The target was the head-to-tail stopper from Mementomorivirus.

Target sequence, which may be one domain of the protein: MSAWSGTIAVEGRPTDDGRMLMPGRITWPDLPMPLREPDHGEEIGTVQTITREGDLLRATGTWNEAPEEIGLAINILGGESQFATDGAVMVVTGGRIAGVYTSENPAWPEARMDPTEPTT

Starting nanobody, numbered sequentially rather than by an antibody scheme: QVQLVESGGGLVQAGGSLRLSCAASGSIFSINFMGWYRQAPGKERELVAAINYGGNTNYADSVKGRFTISRDNAKNTVYLQMNSLKPEDTAVYYCNFDPVNEYGEFSIGGHYWGKGTPVTVSS

Structure prediction before any mutation:
């Protein structure tokens, strides 16, 4: 069982499909929660902390085996959305993280596990 | 695996109408929202219309009153009725969707773009 850390979301910056998480509005349940493969797949580890660091939702946890994909994505329950004033972006104005998943297509380039640290 | 197929584009004169369709197939429980986007040459892709799971709709200001989005939940299909078309509506139209799993959750990430359907509005 190995530790992992990484970014699971970037608030305030649009995804490539034109959605943006309103800063400060995404919440999460009491932790820990499973880290899974997509679509409620096999549990491969845990998410033990989530913290907001500027625009980043940062997470830590453990895994049983290093995943093939290091990208990270979230599922949202209870989310609400509205268009931005120009109609080019759909703003997610709230919701709760219900799952954290590995992904080959994360929504932001930052949404991934941190590299394994070398010796120092 | 999910696939999207847009259809219904073509060449139309200003003031005319077109109806676009987008069908989603593959392992889908339901759809959180579907959206229509368009990209004109030299411009960024923009969201044109969206419809959420509850049937609530929203539109870009430039198309309000002229375009209508609707969905057929049984077919996982979204439609865009485009009336009173103008030359500035000329673009490639894309659909996108956000699937909802059996737990009522939707993903942030995962890109399900179709190939698009071209629309040309001549004066």
């Amino acid at each position: 069982m190995s530790a992992w850390s990484g970014t699971i979301a970037v608030e305030g910056r649009p995804t490539d499909d034109g959605r943006m998480l309103m800063p400060g509005r995404i919440t999460w349940p009491d932790l820990p929660m499973p880290l899974r493969e997509p679509d409620h797949g096999e549990e491969i580890g845990t998410v033990q902390t989530i913290t907001r660091e500027g625009d980043l939702l940062r997470a830590t946890g453990t895994w049983n085996e290093a995943p093939e994909e290091i990208g990270l994505a979230i599922n949202i329950l209870g989310g609400e959305s509205q268009f931005a004033t120009d109609g080019a972006v759909m703003v997610v104005t709230g919701g709760r993280i219900a799952g954290v998943y590995t992904s080959e297509n994360p929504a932001w380039p930052e949404a991934r596990m941190d590299p394994t640290e070398p010796t120092t | 695996q999910v696939q999207l197929v847009e259809s219904g584009g073509g060449l139309v004169q200003a003031g005319g109408s077109l109806r676009l369709s987008c069908a989603a197939s593959g392992s889908i429980f339901s759809i959180n929202f579907m959206g229509w986007y368009r990209q004109a040459p030299g411009k960024e892709r923009e969201l044109v219309a969206a419809i959420n799971y509850g049937g609530n709709t929203n539109y870009a200001d430039s198309v309000k009153g002229r375009f209508t989005i609707s969905r057929d939940n049984a077919k996982n299909t979204v439609y865009l009725q485009m009336n009173s078309l103008k030359p500035e509506d000329t673009a490639v139209y894309y659909c996108n969707f956000d699937p909802v799993n059996e737990y009522g959750e939707f993903s942030i990430g995962g890109h399900y773009w179709g190939k698009g359907t071209p629309v040309t509005v001549s004066s």

Nothing was measured in a laboratory; every structure and every outcome came from a computer model's predictions.

## Trial 1: Positions 96 and 106

Two substitutions were made in the binder's CDR3 loop, asparagine 96 to arginine and phenylalanine 106 to glutamine. Predicted binding was essentially unchanged, so the starting design remained the running best.

Asn96 had only grazed target Asp17. Arg96 formed a salt bridge with it, but also brought a positive charge close to target Arg19. Gln106 kept the backbone hydrogen bond and packing with target Ile76, and exchanged a contact with target Gly79 for a hydrogen bond to Arg19. The gains and costs may have cancelled.

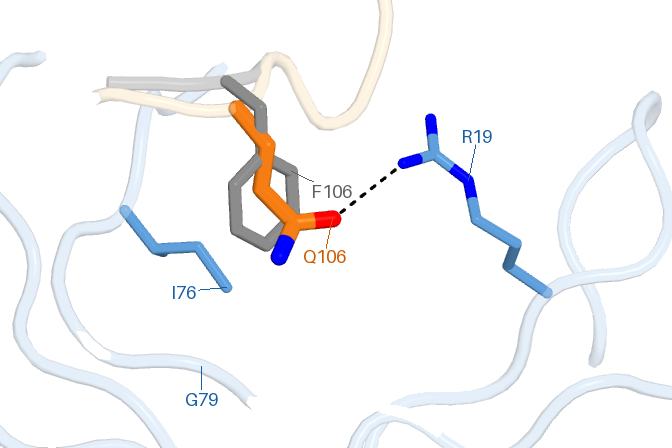
Phenylalanine 106 to glutamine, with the old side chain in gray, the new one in orange, and target Arg19, Ile76 and Gly79 in blue. Dashes in these pictures mark polar contacts in a single prediction; the text goes by what most predictions agree on, which may be fewer bonds.

## Trial 2: Positions 33 and 107

Changing phenylalanine 33 to valine in CDR1 and serine 107 to threonine in CDR3 left the design about as likely to bind, by the model. Neither was kept.

The smaller Val33 still lay against target Arg19 and Met90, and Thr107 preserved the hydrogen bond to target Asn75. A backbone hydrogen bond to Arg19 disappeared at binder position 107, while one appeared at position 33. Each replacement thus did much the same work as its predecessor.

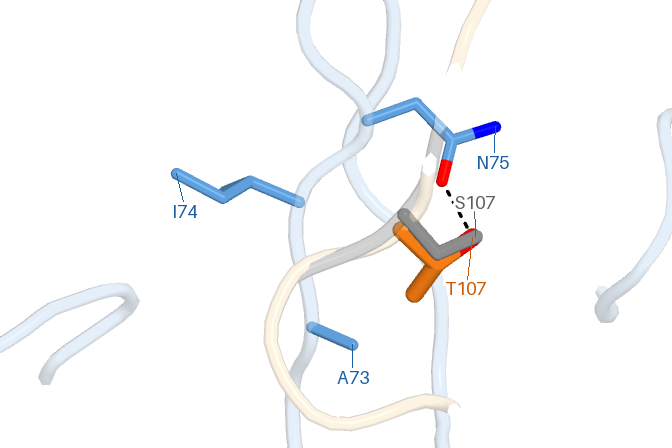
Serine 107 to threonine, beside target Ala73, Ile74 and Asn75.

## Trial 3: Position 32

A single CDR1 substitution, asparagine 32 to phenylalanine, was predicted to strengthen binding greatly. This design became the running best.

Asn32 had made no consistent contact, whereas Phe32 rested against target Gly79 and Met90. An aromatic ring suits such a surface, since glycine leaves its backbone accessible and methionine is flexible and nonpolar. The binder also shifted, bringing its Phe33 and Asn52 against target Phe83 and giving Asn52 a hydrogen bond to target Ser81, although a few earlier contacts were lost. The gain probably reflected both the new ring and this repositioning.

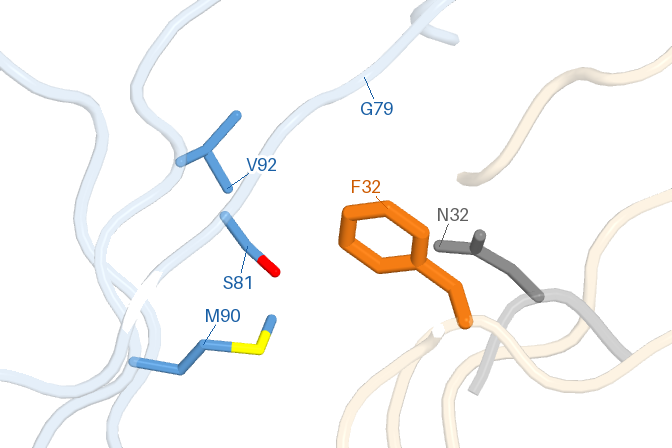
Asparagine 32 to phenylalanine, with target Gly79, Ser81, Met90 and Val92.

## Trial 4: Positions 58 and 108

Asparagine 58 to glycine in CDR2 was paired with isoleucine 108 to valine in CDR3. The model rated the result less likely to bind, and it was discarded.

Asn58 had leaned on target Phe83 and hydrogen-bonded to the backbone of target Gly87. Glycine, lacking a side chain, scarcely reached Phe83. Val108 lost isoleucine's contacts with target Arg19 and Leu21, but gained one with Ile76 and a backbone hydrogen bond to Ile74. This trial alone could not divide the loss between the two sites.

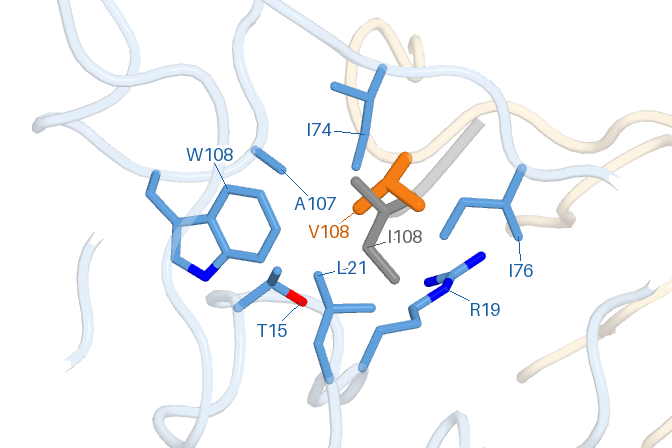
Isoleucine 108 to valine, among target Arg19, Leu21, Ile74, Ile76 and Trp108.

## Trial 5: Position 106

Changing phenylalanine 106 to leucine weakened predicted binding, so the running best kept Phe106.

Leucine maintained the backbone hydrogen bond and packing with target Ile76 but no longer reached target Val92. Binder Asn56 and Ile108 also lost their respective contacts with target Phe83 and Arg19. A large ring seemed useful in this pose. Glutamine had been tolerated here in trial 1, but alongside another substitution and before the binder shifted.

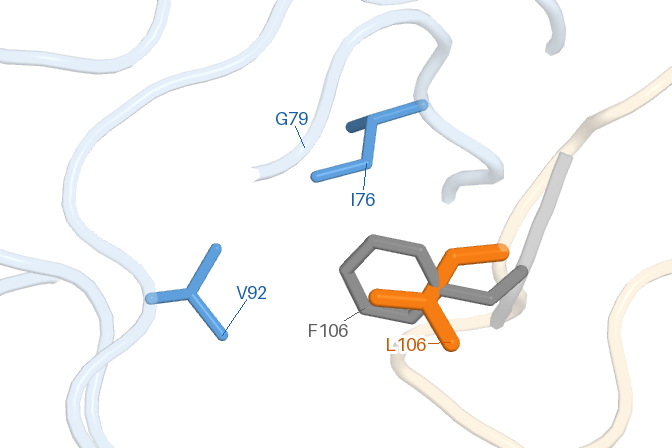
Phenylalanine 106 to leucine, near target Ile76, Gly79 and Val92.

## Trial 6: Positions 59, 106 and 107

Three substitutions came together: tyrosine 59 to valine in CDR2, phenylalanine 106 to tryptophan and serine 107 to arginine. By the model, the design was more likely to bind, and all three entered the running best.

Trp106 retained the contacts with target Ile76 and Val92, and its larger ring system extended to Arg19 and Leu21. Arg107 replaced serine's hydrogen bond to target Asn75 with packing and formed a salt bridge with target Asp39. Position 59 had no lasting contact before or after. The CDR3 substitutions were therefore the likelier contributors, though neither was tested alone.

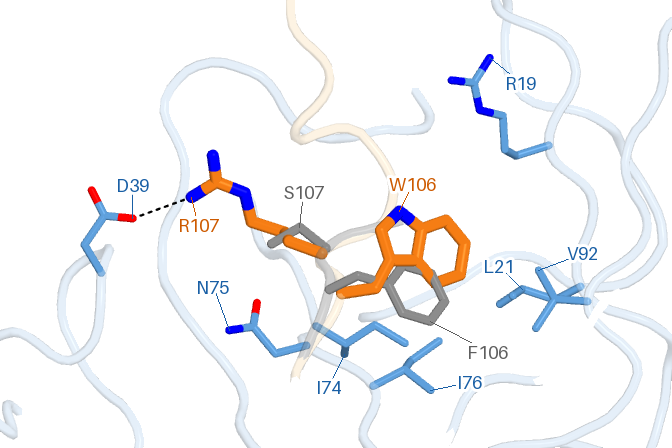
Phenylalanine 106 to tryptophan and serine 107 to arginine, with target Arg19, Leu21, Asp39, Asn75, Ile76 and Val92.

## Trial 7: Positions 96 and 111

Asparagine 96 to glutamate and histidine 111 to arginine, both in CDR3, made no appreciable difference to predicted binding and were not retained.

Glu96 turned a hydrogen bond with target Arg19 into a salt bridge, but sat near the like charge of target Asp17. Where His111 had hydrogen-bonded to Asp17, Arg111 formed salt bridges with target Asp16 and Asp17. As in trial 1, a charge at position 96 met both an attractive and a repulsive neighbor, which may have limited the benefit.

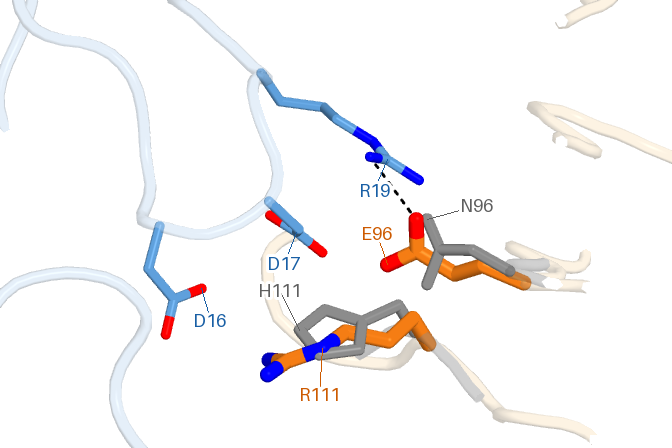
Histidine 111 to arginine and asparagine 96 to glutamate, beside target Asp16, Asp17 and Arg19.

## Trial 8: Positions 106 and 108

Tryptophan 106 to leucine, combined with isoleucine 108 to valine, was predicted to weaken binding sharply. The running best stood.

Leu106 held on to target Ile76 but gave up tryptophan's contacts with Arg19, Leu21 and Val92. Val108 lost target Thr15, Arg19 and Ala107 while gaining Ile74 and Ile76. Both side chains had shrunk, and a new backbone hydrogen bond to Ile74 apparently could not compensate.

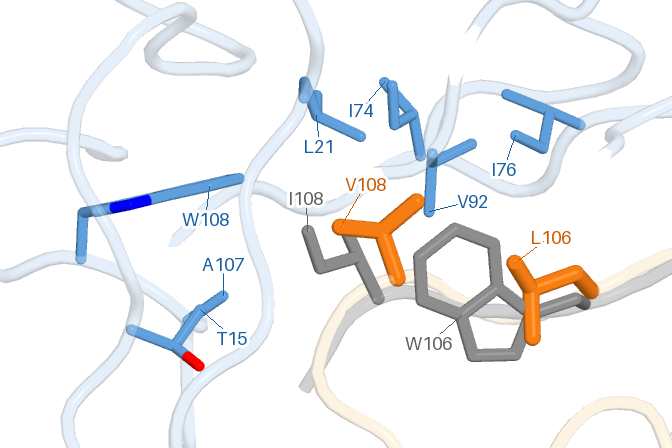
Isoleucine 108 to valine and tryptophan 106 to leucine, among target Thr15, Leu21, Ile74, Ile76, Val92 and Trp108.

## Trial 9: Positions 103 and 106

The CDR3 substitutions tyrosine 103 to serine and tryptophan 106 to methionine made the design far less likely to bind, by the model. Both were dropped.

Tyr103 had rested against target His40, whereas the short serine only brushed target Leu77. Met106 reached target Ile76 and Val92 but not Arg19 or Leu21. Farther away, binder Asn52 lost its hydrogen bonds to target Ser81. Removing two aromatic side chains may have loosened the interface beyond their immediate surroundings.

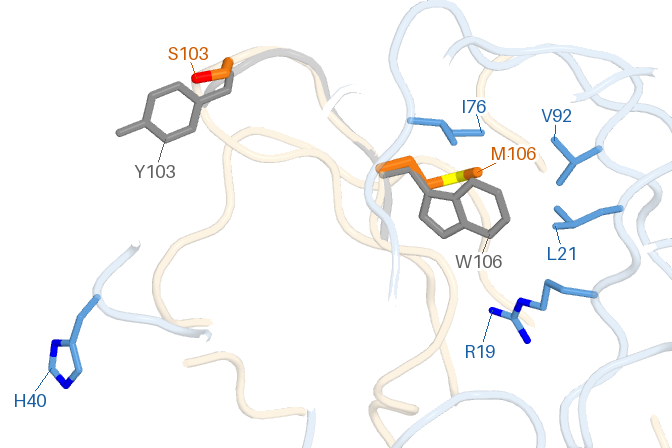
Tryptophan 106 to methionine and tyrosine 103 to serine, with target Arg19, Leu21, His40, Ile76 and Val92.

## Trial 10: Position 58

Made alone, asparagine 58 to glycine was predicted to weaken binding and was not adopted.

The hydrogen bond to the backbone of target Gly87 vanished, along with most of the contact with target Phe83. Binder Phe32 and Trp106 also lost touch with target Val92 and Arg19, respectively. The asparagine side chain therefore seemed to help seat the binder, and its removal could account for at least part of the loss in trial 4.

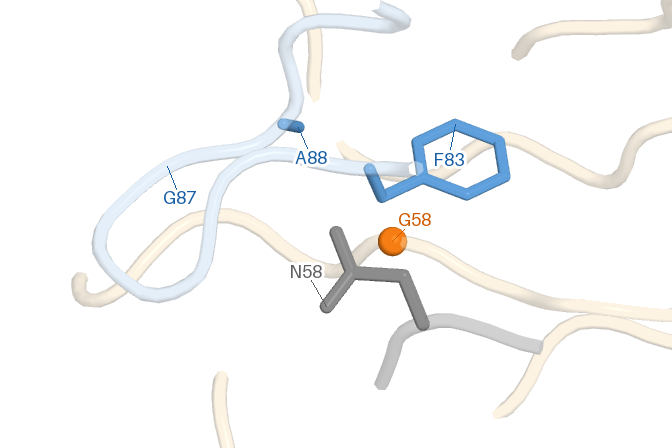
Asparagine 58 to glycine, beside target Phe83, Gly87 and Ala88.

## Trial 11: Positions 100 and 110

Valine 100 to leucine and glycine 110 to lysine, both in CDR3, together strengthened predicted binding. The pair was carried into the running best.

Neither Val100 nor Gly110 had been in regular contact with the target, and neither was Leu100. Lys110, however, formed a salt bridge with target Asp39, joining binder Arg107, which itself gained a hydrogen bond to target Asn75. A second long, positive side chain at this acidic loop residue was the most plausible cause, although an indirect effect of Leu100 could not be excluded.

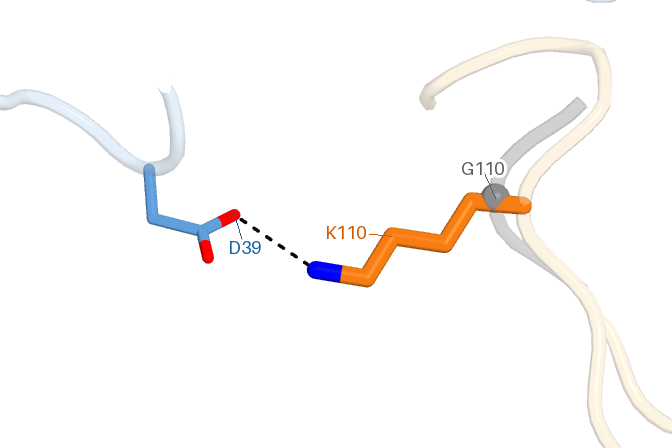
Glycine 110 to lysine, with target Asp39.

## Trial 12: Position 58

Asparagine 58 to glycine was next applied to the updated running best. The variant was less likely to bind, according to the model, so Asn58 stayed.

Glycine again forfeited the hydrogen bond to target Gly87 and close packing with Phe83. In the binder's framework, Tyr37 gained hydrogen bonds to target Asp17 and Arg19, and Leu47 met target Ala88, but these additions apparently did not replace what asparagine had supplied.

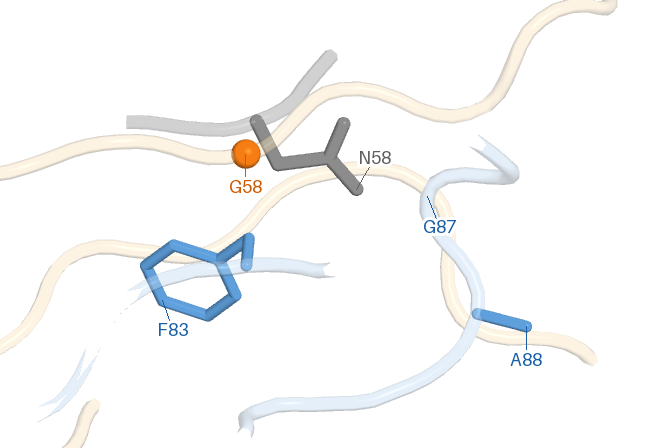
Asparagine 58 to glycine, shown with target Phe83, Gly87 and Ala88.

## Trial 13: Positions 98, 106 and 111

This trial changed aspartate 98 to glutamine, tryptophan 106 to methionine and histidine 111 to glutamate, all in CDR3. Predicted binding became much weaker, and none was kept.

Gln98 relieved a like-charge encounter with target Asp17 and hydrogen-bonded to both Asp17 and Arg19, but sacrificed the salt bridge to Arg19. Glu111 introduced a fresh negative charge beside Asp17 in place of histidine's hydrogen bond. Met106 kept the backbone bond to target Ile76, yet of tryptophan's packing partners only Val92 remained. Any of the three could have contributed.

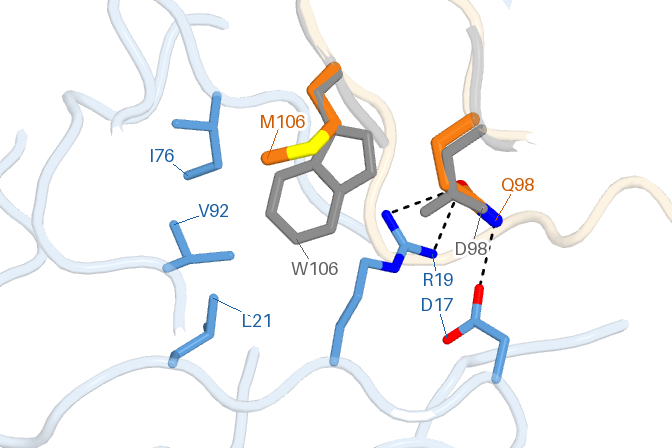
Tryptophan 106 to methionine and aspartate 98 to glutamine, with target Asp17, Arg19, Leu21, Ile76 and Val92.

## Trial 14: Position 50

Changing alanine 50 to threonine in CDR2 made binding less likely, by the model. Alanine was retained.

Both residues lay against target Phe83, so the differences arose around them. Binder Leu47 gained contact with that ring, but binder Asn52 lost it, and Asn58 lost its hydrogen bond to target Gly87. The larger, branched threonine may have disturbed the fit of its neighbors.

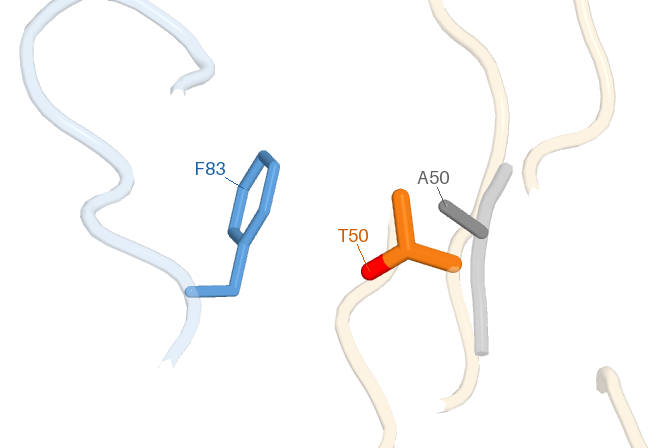
Alanine 50 to threonine, next to target Phe83.

## Trial 15: Positions 29, 58 and 103

Phenylalanine 29 to tyrosine in CDR1 accompanied asparagine 58 to glycine and tyrosine 103 to phenylalanine. The combination was predicted to weaken binding and was set aside.

Position 29 had no persistent target contact in either form, and Phe103 met target His40 as tyrosine had. Gly58 once more lost target Gly87 and nearly all contact with Phe83. Since that substitution had been unfavorable alone, it was the probable cause here.

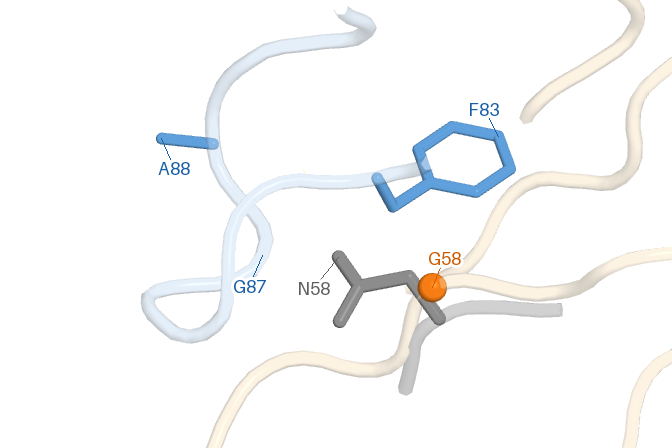
Asparagine 58 to glycine, near target Phe83, Gly87 and Ala88.

## Trial 16: Positions 56, 103 and 107

Asparagine 56 to phenylalanine in CDR2, tyrosine 103 to arginine and arginine 107 to serine gave a design that the model found less likely to bind. The running best was unchanged.

Despite its size, Phe56 only skimmed target Phe83, against which asparagine had packed. Arg103 still touched target His40, although binder Glu105 lost its hydrogen bond to that residue. Ser107 hydrogen-bonded to target Asn75 and Tyr101, but lacked arginine's salt bridge to Asp39 and its packing along Ala73, Asn75 and Tyr101. The three effects could not be separated.

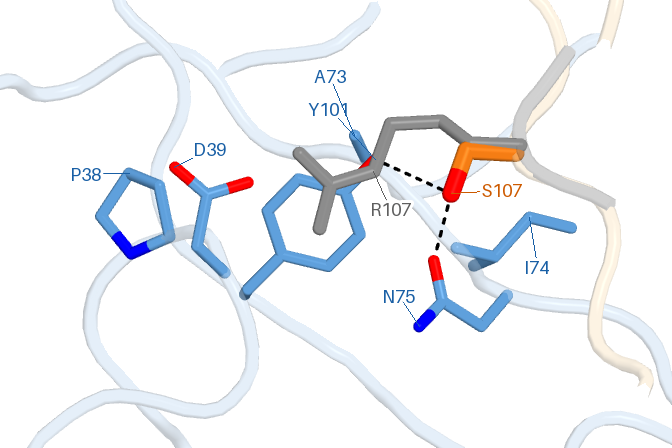
Arginine 107 to serine, among target Asp39, Ala73, Asn75 and Tyr101.

## The final design and the target's preferences

The best design overall came from trial 11 and carried the substituted residues Phe32, Val59, Leu100, Trp106, Arg107 and Lys110. By the model, it was far more likely to bind than the starting nanobody, and its interface was predicted with confidence.

Final sequence: QVQLVESGGGLVQAGGSLRLSCAASGSIFSIFFMGWYRQAPGKERELVAAINYGGNTNVADSVKGRFTISRDNAKNTVYLQMNSLKPEDTAVYYCNFDPLNEYGEWRIGKHYWGKGTPVTVSS

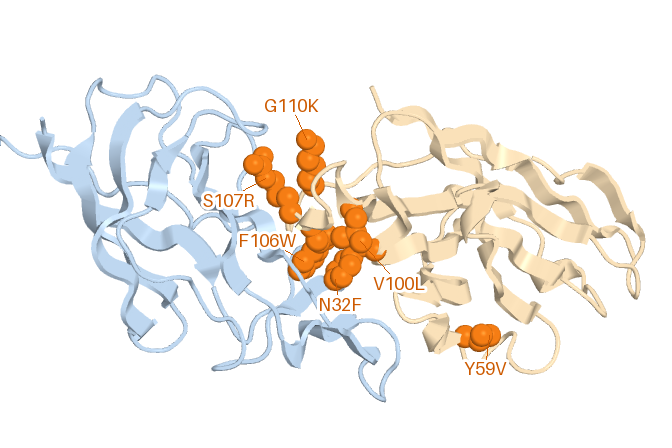
The final complex, with the target in pale blue, the binder in pale orange and the side chains that differ from the start as orange spheres.

The predictions favored large aromatic side chains at two binder positions. Phe32, over target Gly79, Met90 and Val92, gave the only gain traced to a single substitution. Trp106 spanned target Arg19, Leu21, Ile76 and Val92, and every design that replaced it fared far worse, though each carried other substitutions too. Long, positive side chains at binder positions 107 and 110, facing target Asp39, also appeared favorable, again in combination only. Around target Phe83, the model preferred the small Ala50 and the hydrogen-bonding Asn58 on the binder.

With less direct evidence, the predictions supported keeping the binder's polar Asn52 and Asn56, acidic Asp98 opposite target Arg19, a ring at position 103 and Glu105 beside target His40, and nonpolar Ile108 against target Leu21 and Trp108. They argued against glycine at binder position 58, threonine at 50, leucine or methionine at 106 and, tentatively, a negative charge at 111. Extra salt bridges to the mixed charges of target Asp16, Asp17 and Arg19 brought no predicted gain.